A loop leucine stood out in this target site: in the starting model, two binder tyrosines leaned on it while an asparagine hydrogen-bonded to its backbone. The target was ZnuC from Spirochaetota, the ATP-binding protein of a zinc uptake system. All structures and binding effects here were inferred by computation, not observed.

Target sequence: MSQAAQNEAAMLRQTPSSLDFMDDKEHGVIVEPTLPHPPENVAIWCHDLAFRYREAEVFRNVSFHVHSGEFVVLTGKNGAGKSTLLKLVVGLLEPQQGQVLVFGVSPRRRIESIGYVPQHASFDPAFPIRVEDVVGMGRLSGLSYISKDQKRGDIEWAMEQAEVTDLRARPFSALSGGQRRRVLVARALVGHPRLLVLDEPTANMDIESENKFFEVLARIKKGATILIATHDSDFVSGLADTVLCVGQDSEHPHSVHRHAMEKAEDLPKDIYGSNMLRVRHDIELPDNACCEGKDP

Starting 79-residue minibinder: MSEEEKENRAKLLAKAKKLVEDGEIEKSNRYVAAIIRYALYADGKEDMELAFKLFKYLKEYEKMTSEEARKRLMEILGV

Here is the predicted structure of the unmutated complex.
Amino acid sequence: MSQAAQNEAAMLRQTPSSLDFMDDKEHGVIVEPTLPHPPENVAIWCHDLAFRYREAEVFRNVSFHVHSGEFVVLTGKNGAGKSTLLKLVVGLLEPQQGQVLVFGVSPRRRIESIGYVPQHASFDPAFPIRVEDVVGMGRLSGLSYISKDQKRGDIEWAMEQAEVTDLRARPFSALSGGQRRRVLVARALVGHPRLLVLDEPTANMDIESENKFFEVLARIKKGATILIATHDSDFVSGLADTVLCVGQDSEHPHSVHRHAMEKAEDLPKDIYGSNMLRVRHDIELPDNACCEGKDP
Amino acid sequence: MSEEEKENRAKLLAKAKKLVEDGEIEKSNRYVAAIIRYALYADGKEDMELAFKLFKYLKEYEKMTSEEARKRLMEILGV
């Protein structure tokens, strides 16, 4: 249908390293846009996004943006489209209408700038892959010319950021769930991404493991934009700068809305951490509320 | 994994195979990296054995001649 017409123009601004693995003829040819986008302080730009699977429409007319350096929490019920939206942002799926840009170009042209932690990662328990090898698999940009010293340094750095250096030689299958999640964060970090996307990474963690995980994210936030999907729609980490709600109520199925947040001072500390924000679902913010100026 | 994701992975694999057959090893390596990345990022079942074999190939690639690299890739990809 018409999903590629405007996206084709935007996609032709892709960097050479991203374009080299996709034949332009077979990938719906990315044409240099005649209307440039001003991407400097916008990490994610979603405009009039429509997407459906063969059998089901997921999004229609979804627009939002995320500024560079933000910690953004994406909330919503399972099945409301959170994972689909994340896959569109990281380039595993293509919009049928509208566009998704990461730092001004299509996500497939920004593969090296995006780290992704999927909700599930399966490894054959009989396949004894070591933690350092799992992390190293994330350093696969189109630049096969990375020196051994640089790659080793990147792996060491990523493991330090995720606090898994002491696990480097252990089989991935031998780790606890919380340890595995932090290793997957290291894998996502090893390429020095500008955008880190996480799909419900603390599901099934106890509170102690979850607190440690968010301490890791707090460190990462200093150097990257973070988009994290979570299941709890009422309370989110105090790290959050913005909360986006996907299909939060029946009036907005297949939509994304920005909601206000406030400090939460009366929460049970044995269930929630001490630094939490309450999501105000009764206070929807306009699309440009995160901007000092006006939305471009 | 969705049908759309499976189709994208199949296209990458076919491109890598064709480039290896044509002797375009450096271009094929870029698709190899994309194949590994798709395996790491998919939220469905992953083919981690293939991804790991390709990862080890890429680690050792700079020590190989073009002929060795082509033969190794053909073996891994089943060409």
């Amino acid at each position: 249908m018409s999903q590629a017409a405007q996206n084709e123009a935007a996609m032709l601004r892709q960097t050479p390293s991203s374009l080299d693995f996709m034949d332009d003829k077979e990938h719906g040819v990315i044409v240099e846009p005649t209307l440039p986008h001003p991407p400097e302080n916008v990490a994610i730009w979603c405009h009039d996004l429509a997407f459906r699977y063969r059998e089901a429409e997921v999004f229609r007319n979804v627009s939002f943006h995320v500024h560079s350096g933000e910690f953004v929490v994406l909330t919503g019920k399972n099945g409301a489209g959170k994972s689909t939206l994340l896959k569109l942002v990281v380039g595993l799926l293509e919009p049928q209408q509208g566009q998704v840009l990461v730092f001004g170009v299509s996500p497939r042209r920004r593969i090296e700038s995006i780290g992704y932690v999927p909700q599930h990662a399966s490894f054959d328990p009989a396949f004894p892959i070591r933690v350092e090898d799992v992390v190293g698999m994330g350093r696969l940009s189109g630049l096969s010319y990375i020196s051994k010293d640089q790659k080793r340094g990147d792996i060491e750095w990523a493991m330090e950021q995720a606090e898994v250096t002491d696990l480097r030689a252990r089989p991935f299958s031998a780790l606890s769930g919380g340890q595995r999640r932090r290793v997957l964060v290291a894998r996502a970090l090893v390429g020095h991404p500008r955008l880190l996307v996480l799909d419900e990474p603390t599901a099934n963690m106890d509170i102690e493991s979850e607190n440690k995980f968010f301490e890791v994210l707090a460190r990462i936030k200093k150097g990257a934009t973070i988009l994290i999907a979570t299941h709890d729609s009422d309370f989110v980490s105090g790290l959050a700068d913005t909360v986006l709600c996907v299909g939060q109520d029946s009036e907005h199925p297949h939509s994304v809305h920005r909601h206000a947040m406030e400090k939460a001072e009366d929460l049970p500390k044995d269930i929630y951490g001490s630094n939490m924000l309450r999501v105000r679902h009764d206070i929807e913010l306009p699309d440009n509320a995160c901007c000092e100026g006006k939305d471009p | 994994m969705s049908e759309e994701e499976k189709e994208n992975r199949a296209k990458l694999l076919a491109k890598a195979k064709k480039l290896v057959e044509d002797g375009e090893i450096e271009k094929s390596n870029r698709y190899v990296a994309a194949i590994i990345r798709y395996a790491l990022y998919a939220d469905g079942k992953e083919d981690m054995e293939l991804a790991f074999k390709l990862f080890k190939y890429l680690k050792e690639y700079e020590k190989m001649t073009s002929e060795e690299a082509r033969k190794r890739l053909m073996e891994i990809l089943g060409v």

That leucine was target Leu92. Every mutation was made in the binder, on the best design so far, called the working design.

## Candidate 1

For predicted binding, asparagine in place of Lys15 with alanine in place of Glu62 was inconsequential. Position 15 gave up a salt bridge to target Glu26, while Ala62 found a contact with target Glu8. Losses and gains may have cancelled, and the starting design stayed.

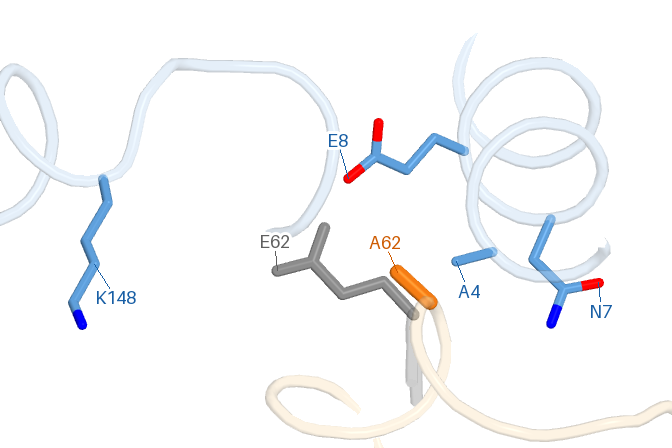
Alanine (orange) in place of Glu62 (gray), with target Glu8 and Lys148 in blue. These views use one predicted model apiece and draw its polar contacts as dashes; some don't hold up in repeat predictions, and the text doesn't count them.

## Candidate 2

With glutamine in place of Glu4 and leucine in place of Tyr41, modelled binding surpassed that of the working design. The binder shifted, and position 4 left target Tyr53 and Arg54 for target Leu93 and Glu94, hydrogen-bonding to the latter's backbone. Leu41 kept the tyrosine's contacts with target Leu92 and Tyr116 and added Val90 and Ile111, suggesting that a branched side chain fitted this hydrophobic patch better. Both mutations were carried forward, their contributions unresolved.

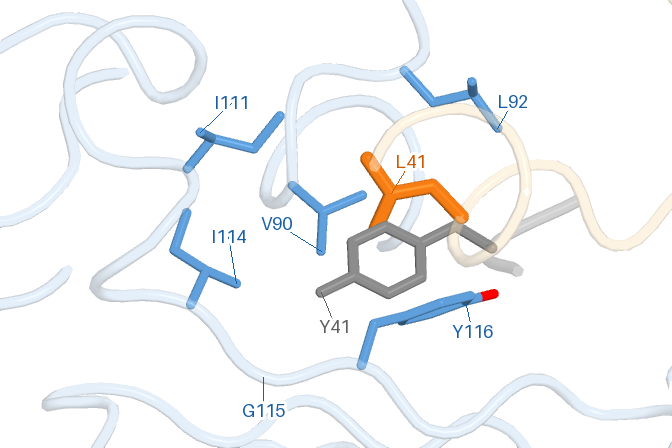
Leucine in place of Tyr41, with target Val90, Leu92, Ile111 and Tyr116.

## Candidate 3

The binder received arginine in place of Leu41 and tryptophan in place of Ala51. Its predicted grip loosened greatly. Arg41 hydrogen-bonded to the backbone of target Ile114 but lost target Val90, and putting a charge among nonpolar residues was probably costly. The bulky Trp51, with no lasting target contact, may also have hurt.

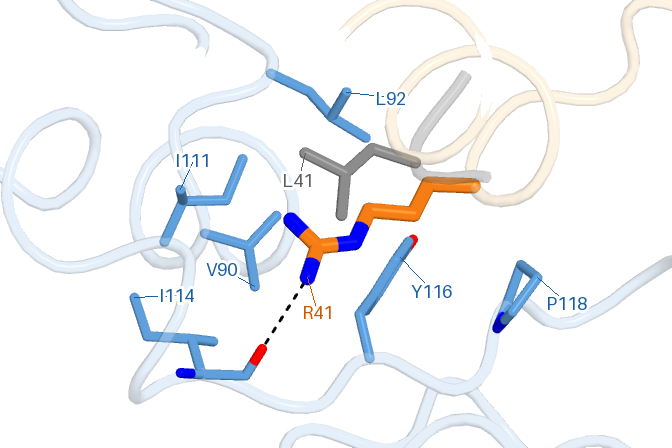
Arginine in place of Leu41, with target Val90, Ile114 and Tyr116.

## Candidate 4

Lysine in place of Glu5 with leucine in place of Ile36 was very harmful to computed binding. Leu36 still met target Leu140, but Lys5 lost the glutamate's contacts with target Leu92 and Leu93. Repulsion from target Lys87, the glutamate's partner in the starting design, was a plausible cause.

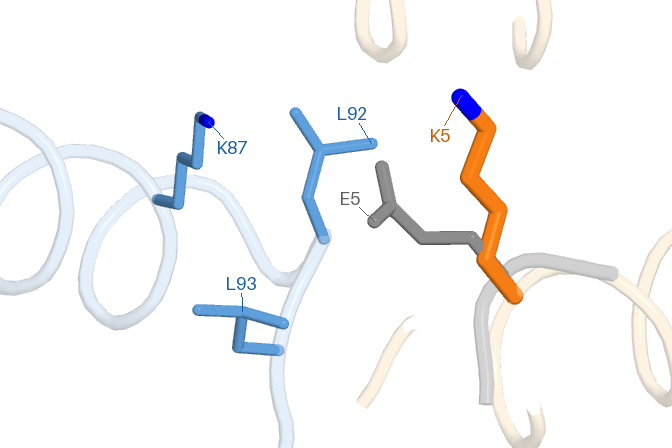
Lysine in place of Glu5, with target Lys87, Leu92 and Leu93.

## Candidate 5

With serine in place of Ile36 and histidine in place of Arg37, expected binding trailed far behind the working design's. The small, polar Ser36 let go of target Leu140, His37 lacked the arginine's salt bridge to target Glu112, and the binder moved. Either loss could have mattered.

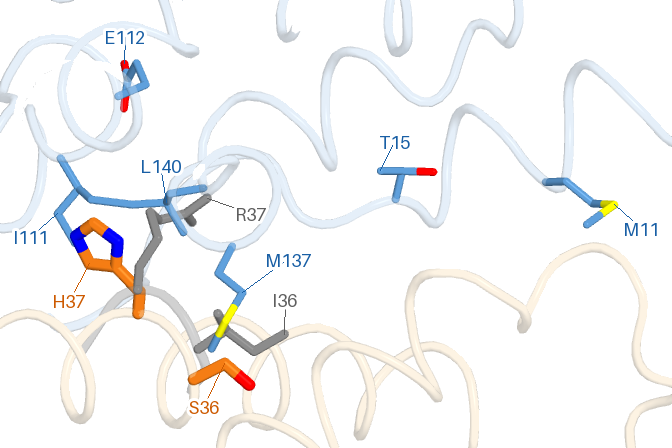
Serine in place of Ile36 and histidine in place of Arg37, with target Glu112 and Leu140.

## Candidate 6

The binder took threonine in place of Asn8 and glutamine in place of Tyr38. Its modelled grip stayed much as it was. Position 8 still touched target Met22 and position 38 target Leu92, so that contact apparently needed no aromatic ring. Neither mutation was kept.

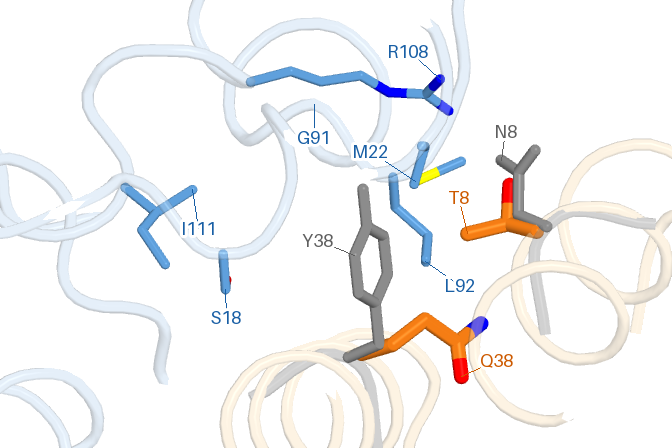
Threonine in place of Asn8 and glutamine in place of Tyr38, with target Met22 and Leu92.

## Candidate 7

For predicted binding, threonine in place of Ser2 with glutamine in place of Arg37 was harmful. Thr2 kept target Tyr53 and added target Leu93. The shorter, neutral Gln37 held target Leu140 but lost target Ile111 and the bridge to Glu112, making it the likelier cause.

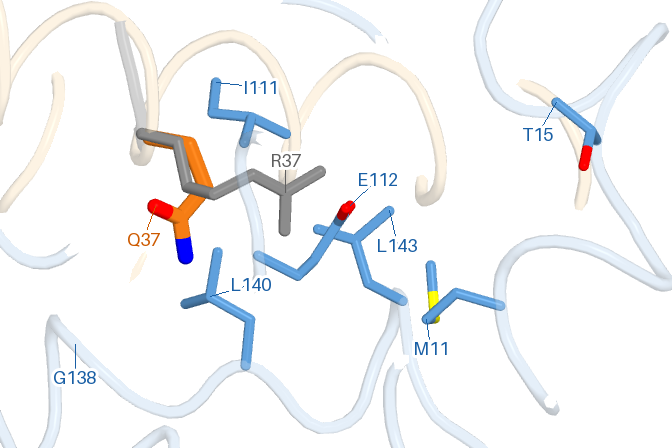
Glutamine in place of Arg37, with target Ile111, Glu112 and Leu140.

## Candidate 8

With glutamate in place of Gln4 and glutamine in place of Arg37, computed binding fell far short of the working design's. Both new side chains only grazed the target, losing the backbone hydrogen bond to its Glu94 and the bridge to its Glu112. The steeper fall than in candidate 7 suggested that binder Gln4 was contributing.

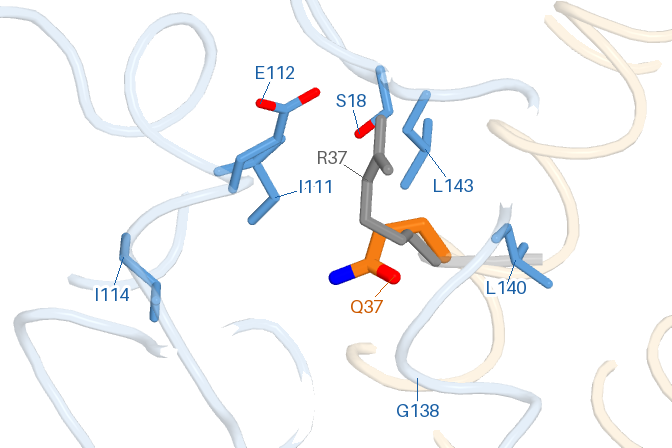
Glutamine in place of Arg37, with target Ser18, Ile111, Glu112 and Leu140.

## Candidate 9

The binder was given tyrosine in place of Ser2 and lysine in place of Asn29. Its expected grip hardly changed. Tyr2 rested on target Tyr53 as serine had, and Lys29 merely brushed target Gly142. The extra bulk found no firm new partner, and neither mutation was retained.

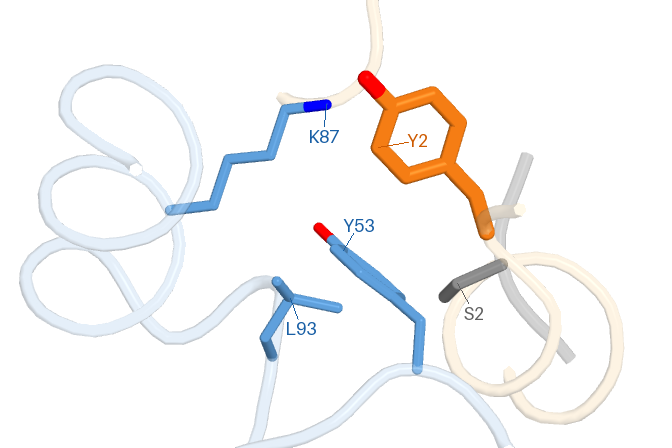
Tyrosine in place of Ser2, with target Tyr53, Lys87 and Leu93.

## Candidate 10

Methionine in place of Ile36 with leucine in place of Tyr38 was detrimental to modelled binding. Met36 stayed on target Leu140, while position 38 moved from target Leu92 to Leu19. Glutamine had preserved the original contact in candidate 6, so its loss may have mattered, though methionine could also have fitted poorly.

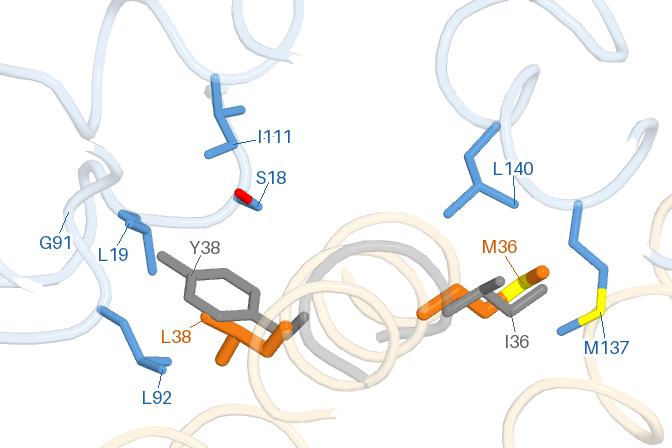
Methionine in place of Ile36 and leucine in place of Tyr38, with target Leu19, Leu92 and Leu140.

## Candidate 11

With asparagine in place of Asp43 and isoleucine in place of Phe52, predicted binding exceeded the working design's. Asn43 kept its hold on target Pro118 and Ser122 and added a hydrogen bond to the backbone of target His120, plausibly because an amide can donate where a carboxylate cannot. Ile52 retained target Phe127 and Ile129 and also reached Phe123 and Met137 in that hydrophobic patch. Both mutations went forward together.

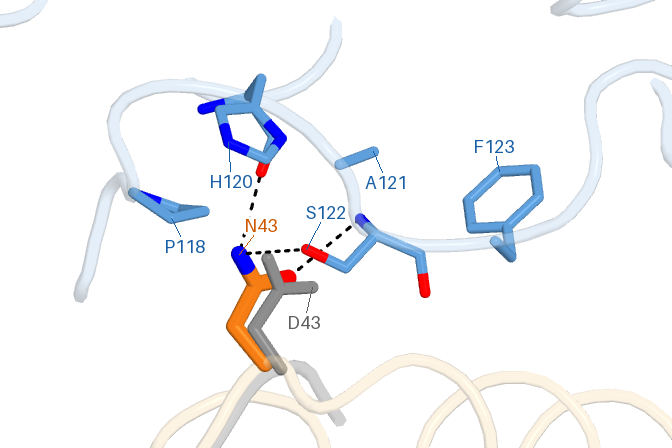
Asparagine in place of Asp43, with target Pro118, His120 and Ser122.

## Candidate 12

The binder received leucine in place of Asn8 and methionine in place of Lys56. Its computed grip tightened. Position 56 traded a hydrogen bond to the backbone of target Pro128 for packing against target Ile129 and Asp133, perhaps extending the nonpolar surface beside binder Ile52. Leu8, like the asparagine, only skimmed the target, while binder Arg37 gained hydrogen bonds to the backbone of target Ile111 and Ile114. Either mutation could have helped, and both were kept.

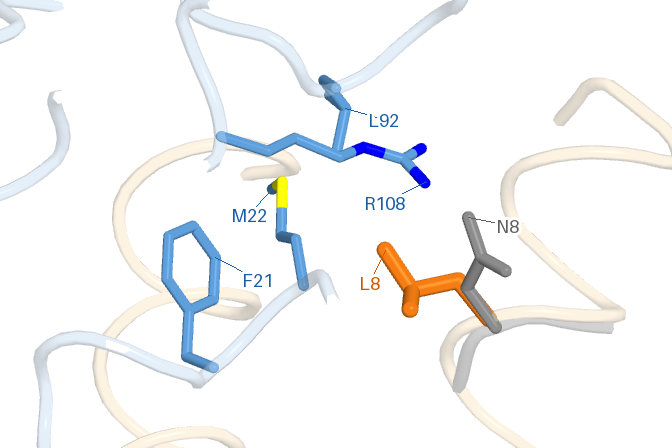
Leucine in place of Asn8, with target Phe21 and Arg108.

## Candidate 13

For expected binding, valine in place of Glu26 with aspartate in place of Glu49 made little difference. Val26 lost only a glancing contact with target Gln14. Asp49 hydrogen-bonded to the backbone of target Asp124, but their like charges may have offset that gain. The working design stood.

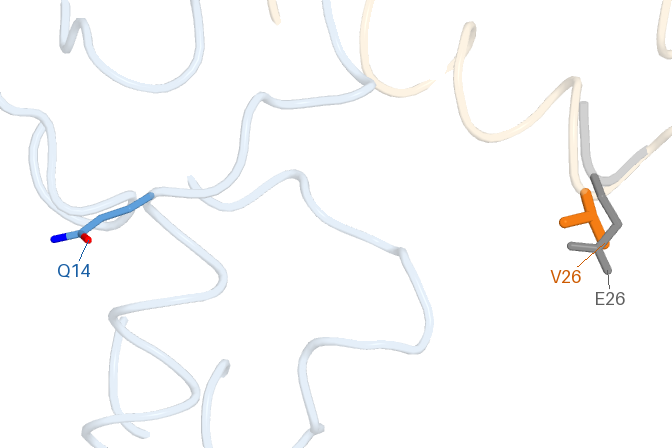
Valine in place of binder Glu26, with target Gln14.

## Candidate 14

With glycine in place of Asn29 and valine in place of Ile52, modelled binding resembled the working design's. Val52 reached the same hydrophobic partners as isoleucine, suggesting that the smaller branched side chain sufficed. Gly29 made only faint contact around target Gly142. Neither was adopted.

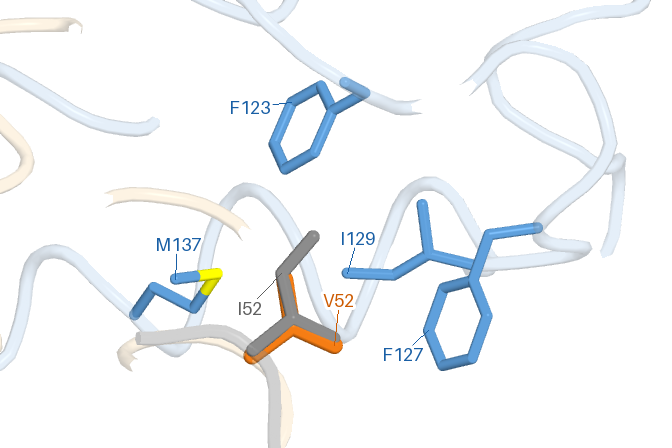
Valine in place of Ile52, with target Phe123, Phe127, Ile129 and Met137.

## Candidate 15

The binder took phenylalanine in place of Tyr38 and tryptophan in place of Glu62. Its predicted grip was essentially unchanged. Phe38 lost target Phe21 but kept target Leu92, so the hydroxyl looked dispensable. Position 62, already marginal, now had no persistent partner. Both mutations were set aside.

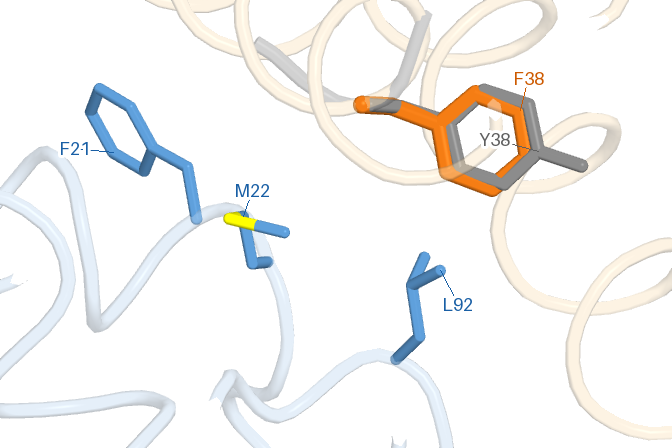
Phenylalanine in place of Tyr38, with target Phe21 and Leu92.

## Candidate 16

Phenylalanine in place of Tyr38 with valine in place of Leu40 was of little consequence for computed binding. Phe38 again kept target Leu92, and Val40 held target Arg187 but lost target Met137. New contacts elsewhere, including a salt bridge from binder Glu62 to target Lys148, may have compensated. The working design stayed.

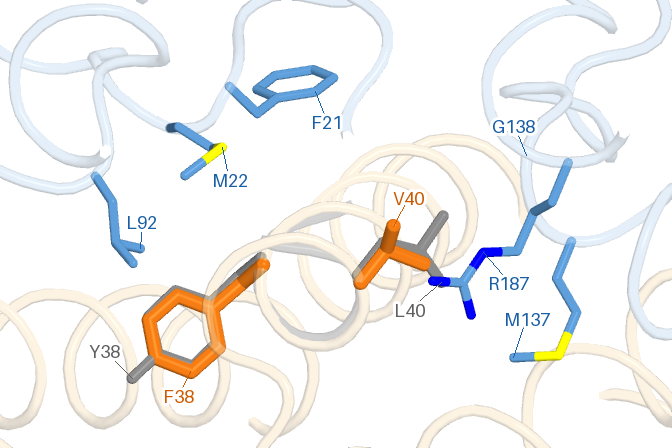
Phenylalanine in place of Tyr38 and valine in place of Leu40, with target Leu92, Met137 and Arg187.

## What this target wanted

The best design was candidate 12, predicted to bind far better than the start, with a confidently modelled interface. Its new residues were Gln4, Leu8, Leu41, Asn43, Ile52 and Met56.

Final sequence: MSEQEKELRAKLLAKAKKLVEDGEIEKSNRYVAAIIRYALLANGKEDMELAIKLFMYLKEYEKMTSEEARKRLMEILGV

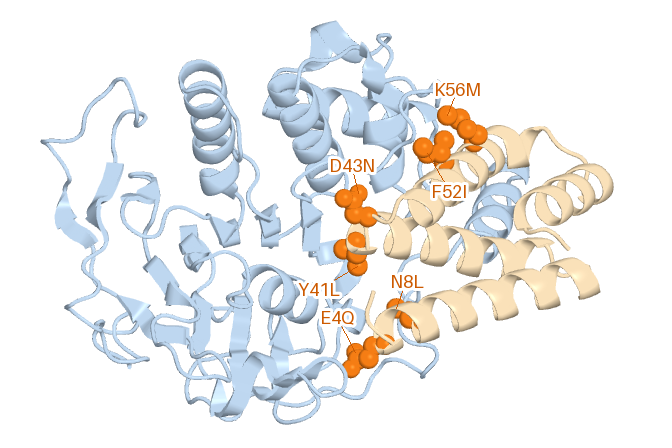
The final complex, with the target pale blue, the binder pale orange and the mutated side chains as orange spheres.

Mutations came in pairs, so preferences at single positions remained inferences. The predictions favored nonpolar binder side chains on both hydrophobic patches: leucine at 41 against target Val90, Leu92 and Tyr116, and isoleucine or valine at 52 against target Phe123, Phe127, Ile129 and Met137, with methionine alongside at 56. They also favored isoleucine at 36 on target Leu140, and a residue at 38 that stayed on target Leu92, as tyrosine, phenylalanine and glutamine did.

The favored polar residues were those able to hydrogen-bond to the target backbone, namely binder Gln4, Arg37 and Asn43, together with binder Glu5 opposite target Lys87. Binder positions 2, 26, 29 and 62 appeared tolerant. The predictions argued against a positive charge at 5 or 41, glutamate at 4, serine at 36, leucine at 38, tryptophan at 51, and histidine or glutamine in place of Arg37.